# Substitutions in a minibinder against a UspA domain

The surface this binder covers has an exposed β-strand, a neighboring helix that mixes leucines with polar and charged side chains, and the loops around them. It belongs to a UspA domain-containing protein from Actinomycetes.

Target sequence: MTVLTAIAEGREGDHALTAGIAEARLLGTDLVLVNLRLSALDRSGVPEDPRTTVVERSGPGDRDPVDAVLDEIEARPDVDRLVIGLRRRSPVGKALLGSVSQRLLLESPVPVVAVKPPA

Starting binder, 65 residues: MVEIEIDEETDTIYLRKDGYTFEAPLPPPDRITANGNVGDASEATKREFREAFEEGLRRVEEANQ

Predicted complex (target, then binder):
């Protein structure tokens, strides 16, 4: 069983990472991080437990970010959950869905946990 | 048109069209868990579901004012 987490740019991605680790621990699964950033993920933030795999981008000309995530889910039949981040519009505020997050929520073949970052 | 249903007792939005469904609790303060099978639909149908989801969110926001 595996939790897969999409790591977007910025704080949204940082919070998705935290939530992905928490979800994998709750479910007792391995973790896959799909890095949507153009720079490599800092491995110092990657846990030893759960067992974690990082999938990096293939450069600036890589696939559409949504397709990158969905292709990895389809390639991995043991993925049970997708974790993504939401963007907080204001400190008091509403969660916002960017176009990548909205598409992943609606199109994922597995349940999606979307988390709003702390204020 | 995608059918939009909001169940205020469970704070859940449901979207339905042509055997496709999507459901998510609303409004979660920090977390949503969403389920559905819309990913199997045509691009036109996926766009309709995205528009319906945005409309559902607008309705929930208006109800809370």
């Amino acid at each position: 069983m595996t939790v897969l987490t999409a790591i977007a740019e910025g704080r949204e991605g940082d919070h998705a990472l935290t939530a992905g680790i928490a979800e994998a621990r709750l479910l007792g699964t391995d973790l896959v991080l799909v890095n949507l950033r153009l720079s490599a993920l800092d491995r110092s933030g990657v846990p030893e437990d759960p067992r974690t795999t990082v999938v990096e981008r293939s450069g600036p000309g890589d696939r559409d970010p949504v397709d990158a995530v969905l292709d990895e889910i389809e390639a991995r039949p043991d993925v049970d959950r997708l974790v993504i981040g939401l963007r907080r519009r204001s400190p008091v505020g509403k969660a916002l869905l960017g176009s990548v997050s909205q598409r992943l929520l609606l199109e994922s073949p597995v349940p999606v946990v979307a988390v709003k970052p702390p204020a | 048109m995608v059918e939009i249903e909001i169940d205020e007792e469970t704070d859940t939005i449901y979207l339905r069209k042509d055997g496709y469904t999507f459901e998510a609790p609303l409004p979660p303060p920090d977390r949503i868990t969403a389920n559905g099978n819309v990913g199997d639909a045509s691009e036109a149908t996926k766009r309709e579901f995205r528009e319906a989801f945005e409309e559902g969110l607008r309705r929930v926001e208006e109800a809370n004012q």

The binder's fourth strand pairs with the target's, with backbone hydrogen bonds from binder D30, I32 and A34 to target K116, A114 and V112. The binder's helix and third strand face the target's helix, Q102 to E107, and the binder's helix also reaches target loop residues K94 and L97.

Every structure here is computed, and every change in binding is a prediction rather than a measurement. Each mutant is built on and compared with the reference, the best design so far, which at first is the starting binder.

## T45I

With T45I introduced, the predicted affinity for the target holds steady. Position 45 is in the binder's helix, and neither threonine nor the greasier isoleucine keeps up a contact with the target. The reference stays as it is.

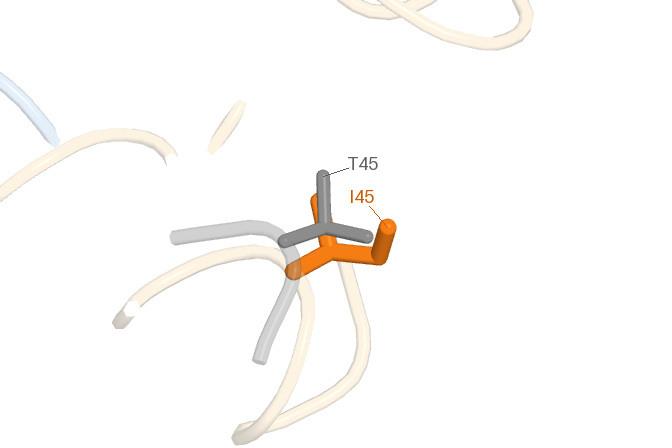
T45I, with no target residue close enough to draw; in the close-ups the old side chain is gray, the new one orange and target residues blue. In every panel, a dashed line is a polar contact in that particular model; the description keeps to bonds found in a majority of the models.

## E61D

The binder bearing E61D is predicted to engage the target about as tightly as the reference does. E61, near the end of the binder's helix, rests against target K94. Aspartate keeps the charge but is a carbon shorter and loses that contact, which therefore seems to be worth little. The substitution is not kept.

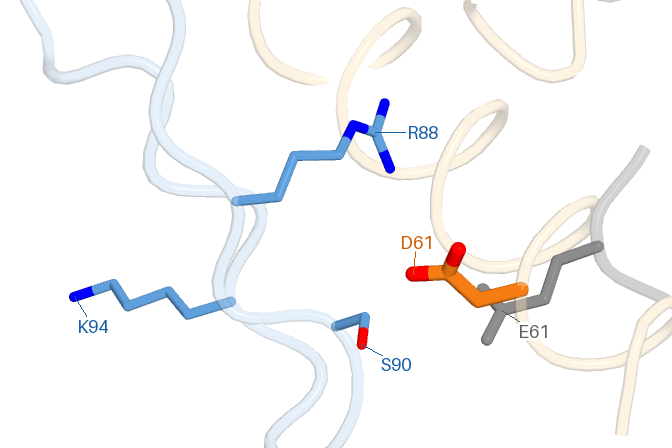
E61D with target R88, S90 and K94.

## K46Y

Under K46Y, predicted binding is worse. In the reference, K46 of the binder's helix lies along target E107 and forms a salt bridge with it. The mutant cannot be placed reliably on the target, so its contacts are unknown. Losing the charge pair is a plausible cause, as is the bulk of the ring. K46 stays.

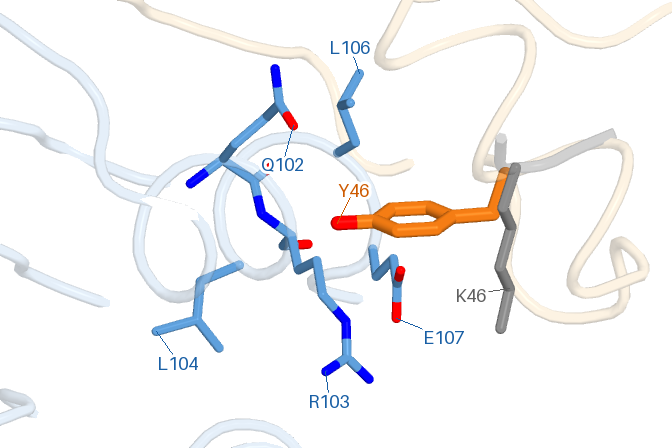
K46Y, laid onto the earlier design's pose, with target Q102, R103, L104, L106 and E107.

## F22W

The F22W variant shows essentially unchanged binding in the prediction. F22, on the binder's third strand, sits against target L105 and L106. Tryptophan covers the same leucines and adds a hydrogen bond to the backbone of L105. There is evidently room for a larger ring, but the extra bond brings no clear gain, and F22 remains.

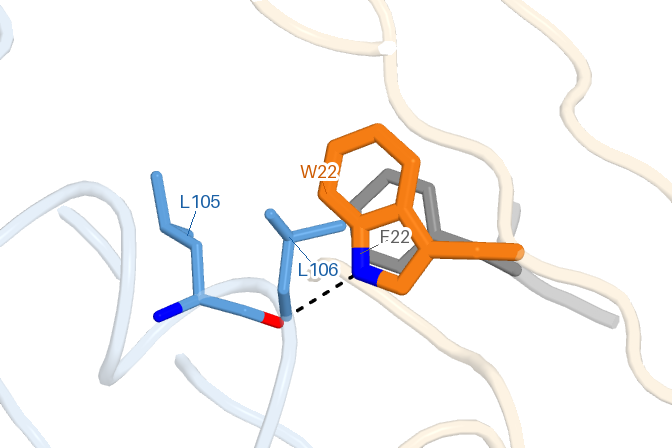
F22W with target L105 and L106.

## F22G+R31E+K46P+E61A

With F22G+R31E+K46P+E61A introduced, predicted affinity falls. The modelled complex is too uncertain to read, but we can see what is taken away. Glycine removes the ring that covers target L105 and L106. R31, on the pairing strand, touches target V113 and forms a salt bridge with target E23, which a glutamate would tend to repel. Proline removes the bridge to target E107 and may distort the binder's helix, while alanine shortens the side chain that reaches target K94. No single substitution can be blamed, and the set is dropped.

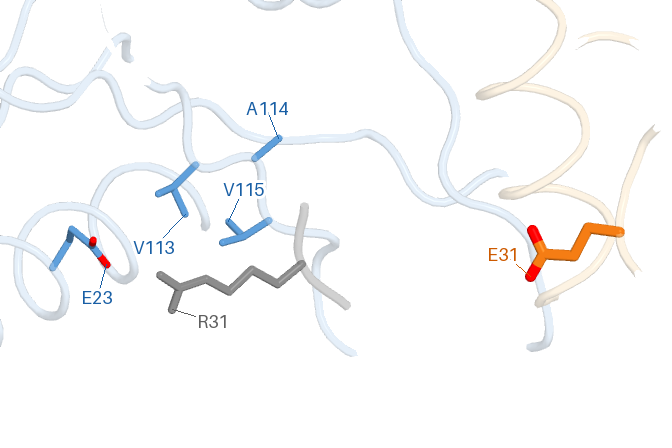
R31E, laid onto the earlier design's pose, with target E23, V113, A114 and V115.

## F22Y

The binder bearing F22Y is expected to engage the target less tightly than the reference does. Tyrosine adds only a hydroxyl to the ring facing target L105 and L106, yet no reliable pose emerges. Size alone is an unlikely cause, since tryptophan fits. Perhaps the hydroxyl finds no partner among the leucines, whereas tryptophan's polar group can reach the backbone. The reference keeps F22.

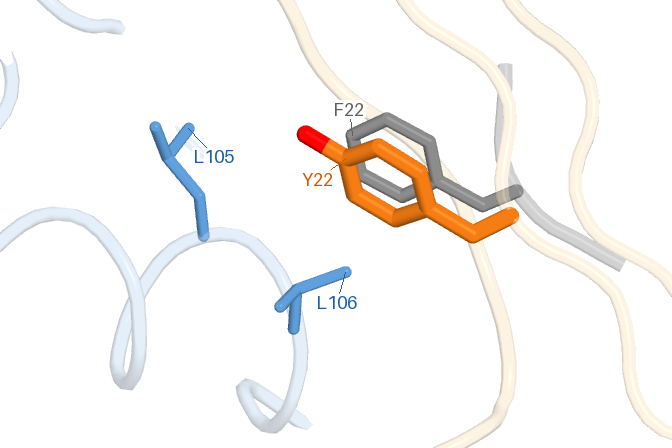
F22Y with target L105 and L106.

## R50L

Under R50L, predicted binding is about the same. R50, in the binder's helix, lies against target Q102 and L106 and forms a salt bridge with E107, but it also sits near the like charge of target R103. Leucine keeps only the L106 contact, and binder E54 loses its hydrogen bond to Q102. Relief from repulsion may offset the lost polar contacts. R50L is not adopted.

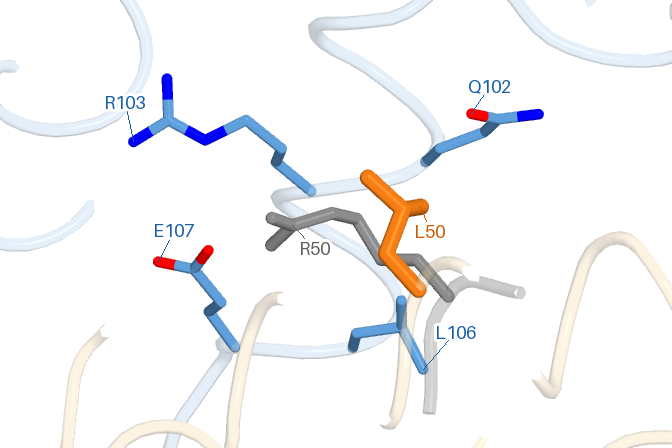
R50L with target Q102, R103, L106 and E107.

## V38I

The V38I variant shows no real change in predicted binding. V38, in a binder loop, only grazes target L106, and isoleucine's extra carbon turns that into a proper contact. The gain is apparently too small to matter, so valine stays.

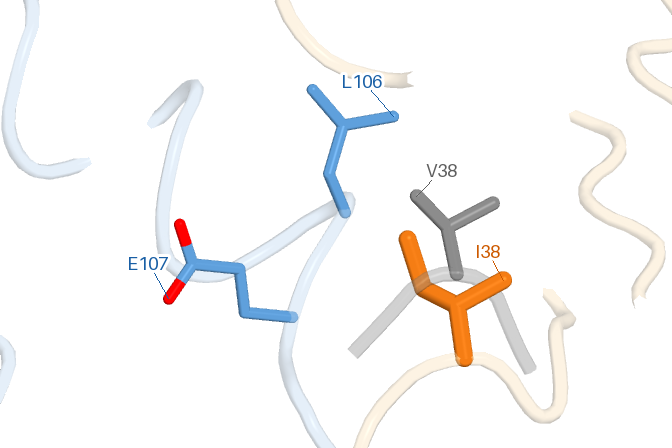
V38I with target L106 and E107.

## P29D

With P29D introduced, predicted affinity rises. P29, in the loop just before the binder's pairing strand, makes a backbone hydrogen bond to target K116, while aspartate has no lasting contact with the target. The contacts do not explain the gain, though replacing a rigid proline may let the loop settle differently. This mutant becomes the reference.

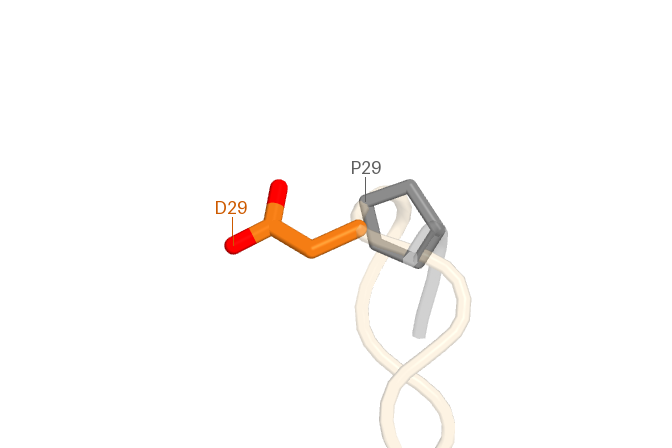
P29D, with the old binder laid onto the new pose and no target residue close enough to draw.

## G56A

The binder bearing G56A is predicted to hold the target about as tightly as the reference does. Alanine generally suits a helix better than glycine, but neither residue engages the target from this spot in the binder's helix. G56 is retained.

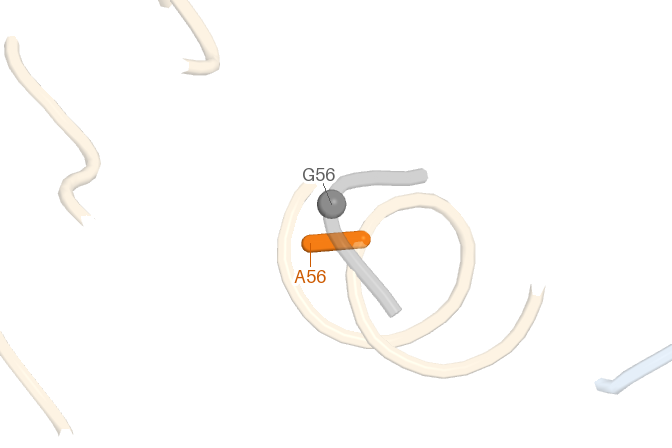
G56A, with no target residue near enough to appear.

## F22H+D30N+F49V+R50A

Under F22H+D30N+F49V+R50A, predicted binding is far worse, and the binder has no dependable placement. In the reference, F22 covers target L105 and L106, F49 in the binder's helix brushes L106, and R50 touches Q102, R103 and L106 while pairing with E107. D30 meets target K116, with a backbone hydrogen bond that asparagine could in principle keep. Making the side chains around L106 smaller or more polar all at once may strip its hydrophobic cover, though the individual effects cannot be separated. None is carried forward.

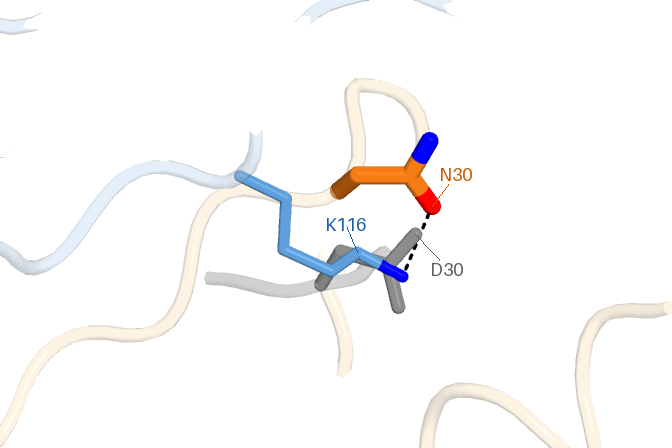
D30N with target K116.

## D30G+R31K+S42P+R50E

The D30G+R31K+S42P+R50E variant shows improved binding in the prediction. G30 gives up side-chain contact with target K116 but keeps the backbone hydrogen bond. K31 retains the E23 salt bridge and V113 contact, adds target V115, and no longer has a like charge close by in target R81. Loop position 42 stays clear of the target as serine or proline.

E50 still touches target L106 but loses arginine's contacts with Q102 and R103. It escapes the repulsion from R103, while turning the E107 salt bridge into a like-charge pairing. Elsewhere, binder I32 shifts its side-chain contact from target L86 to A114, binder F53 gains Q102, and binder N35 leaves target P111. Less crowding of positive charges may help, but the credit belongs to the set, which becomes the reference.

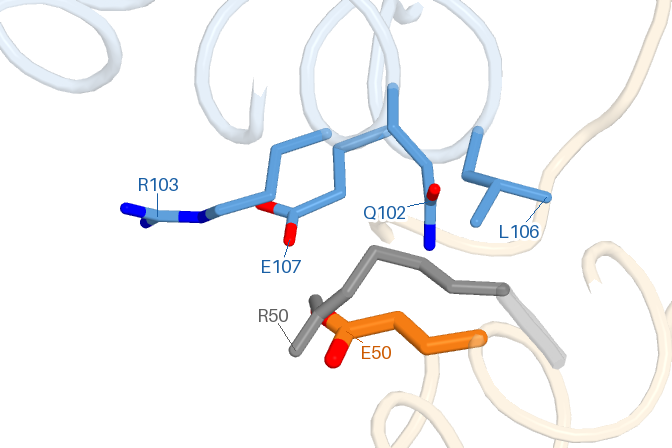
R50E with target Q102, R103, L106 and E107.

## P27K

With P27K introduced, predicted affinity stays level. P27, on the binder's third strand, just skims target K116, and lysine makes no persistent contact. Binder I32 returns from target A114 to L86, while the G30–K116 backbone bond and the K31–E23 salt bridge disappear, at no evident net cost. The reference is unchanged.

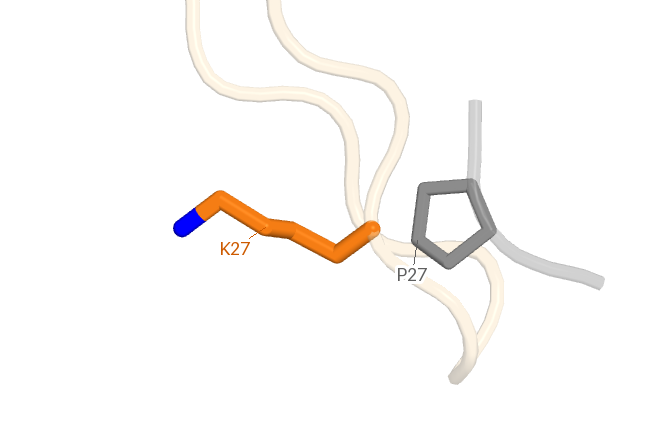
P27K, with no target residue close enough to draw.

## P27Y

The binder bearing P27Y is predicted to engage the target more tightly than the reference does. Tyrosine has no lasting target contact of its own, but the pairing strand adjusts. Binder I32 trades target A114 for L86, T33 meets target V113 and A34 meets target L105, while K31 loses E23 and V115. Since lysine also removes the proline without a gain, tyrosine itself seems to matter, perhaps by indirectly seating the strand better. This mutant is the new reference.

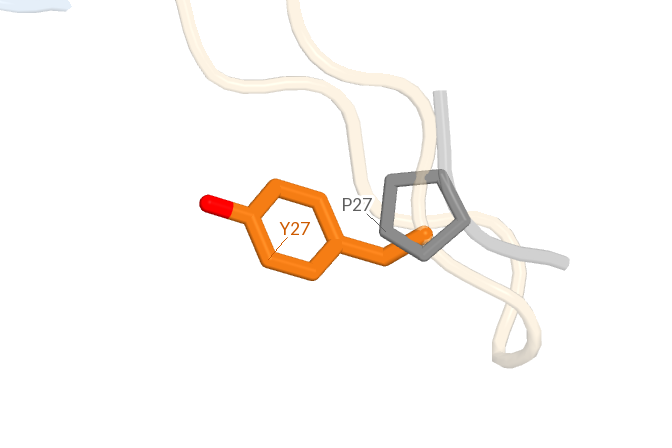
P27Y, with the old binder laid onto the new pose and no target residue near enough to appear.

## E61D on the P27Y reference

Under E61D, predicted binding is again about the same. This time the glutamate has no stable contact and the aspartate touches target K94, the reverse of the earlier case. That contact seems to come and go with little consequence, and E61 stays.

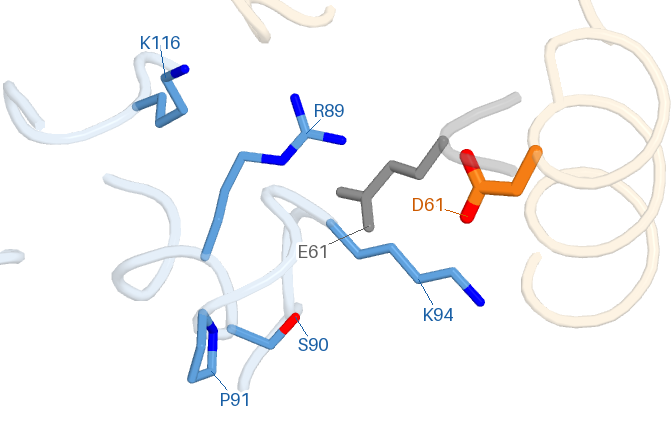
E61D with target R89, S90, P91, K94 and K116.

## I32Q+A34Y+E50W+R58I

The I32Q+A34Y+E50W+R58I variant shows greatly reduced binding in the prediction. Q32 and Y34 keep their backbone bonds to target A114 and V112, but polar glutamine loses isoleucine's contact with target L86. Y34 touches A114 as well as L105. W50 keeps target L106 and reaches L97, but loses a backbone hydrogen bond involving Q102. In the binder's helix, I58 finds target L96 where arginine had no partner. Binder K31 regains E23, and T33 leaves V113.

New hydrophobic contacts clearly do not guarantee a better prediction. Lost packing at L86 or crowding by the large rings could be responsible, but neither is isolated. The set is discarded.

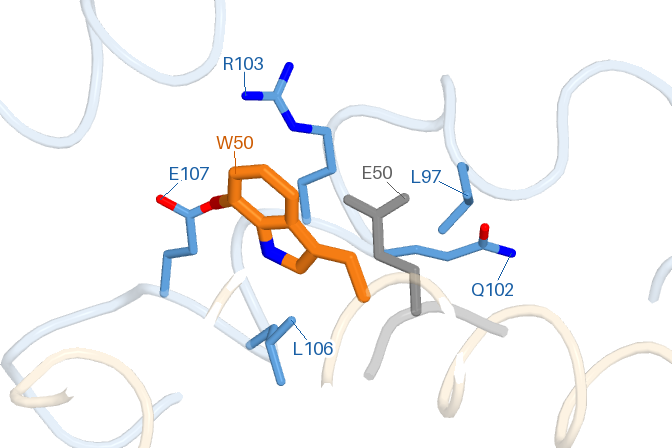
E50W with target L97, Q102, R103, L106 and E107.

## E61R

With E61R introduced, predicted affinity is little changed. Where glutamate has no settled partner, arginine comes near the like charge of target R89. Tolerance of a charge reversal suggests that this end of the binder's helix contributes little. E61 remains.

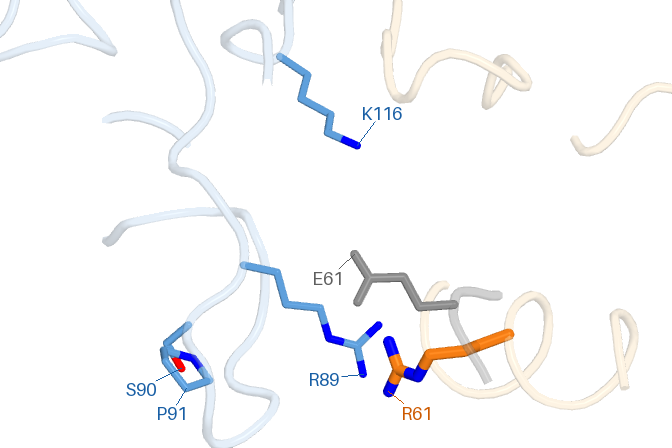
E61R with target R89, S90, P91 and K116.

## P25R

The binder bearing P25R is expected to engage the target more tightly than the reference does. Neither proline nor arginine maintains a target contact from this position on the binder's third strand, and binder T33 loses its contact with target V113. The contacts leave the improvement unexplained. The mutant becomes the reference.

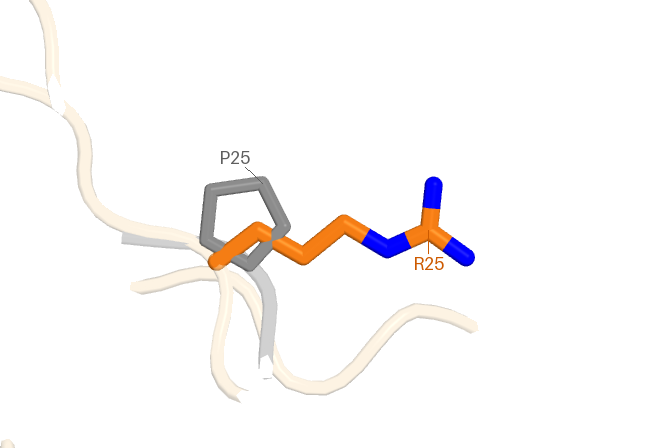
P25R, with no target residue close enough to draw.

## The resulting design

The best design overall carries P25R+P27Y+P29D+D30G+R31K+S42P+R50E. Its predicted binding is far better than that of the starting binder, and its interface is modelled with confidence.

Final sequence: MVEIEIDEETDTIYLRKDGYTFEARLYPDGKITANGNVGDAPEATKREFEEAFEEGLRRVEEANQ

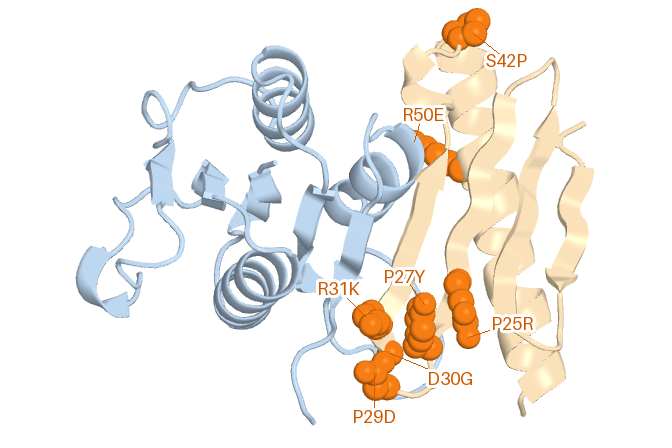
The whole final complex, with the target pale blue, the binder pale orange and the side chains that differ from the start as orange spheres.

## What this target wants

The predictions favor a binder strand paired with target V112 and A114 through the backbones of positions 34 and 32. In the best design, hydrophobic I32 meets target L86, small A34 meets L105, and K31 lies against V113. Polar or bulky replacements at 32 and 34 appear only in a combination that fares far worse, so they call for caution.

At the target's helix, the predictions favor hydrophobic cover for L105 and L106. Position 22 takes phenylalanine or tryptophan, and tyrosine is best avoided. Binder F53, never varied, spans both leucines and target L97. Lysine at 46, paired with target E107, is preferred to tyrosine. Position 50 is more permissive: arginine, leucine and glutamate all touch L106, and binder E50 and E54 both end up hydrogen-bonded to target Q102.

Changes at binder positions 38, 45, 56 and 61 make little predicted difference. By contrast, replacing the prolines ahead of the pairing strand with R25, Y27 and D29 improves predicted binding each time, although none of these holds a contact with the target. The predictions thus favor tuning that stretch while preserving the strand pairing, the cover over the leucines and the K46–E107 salt bridge.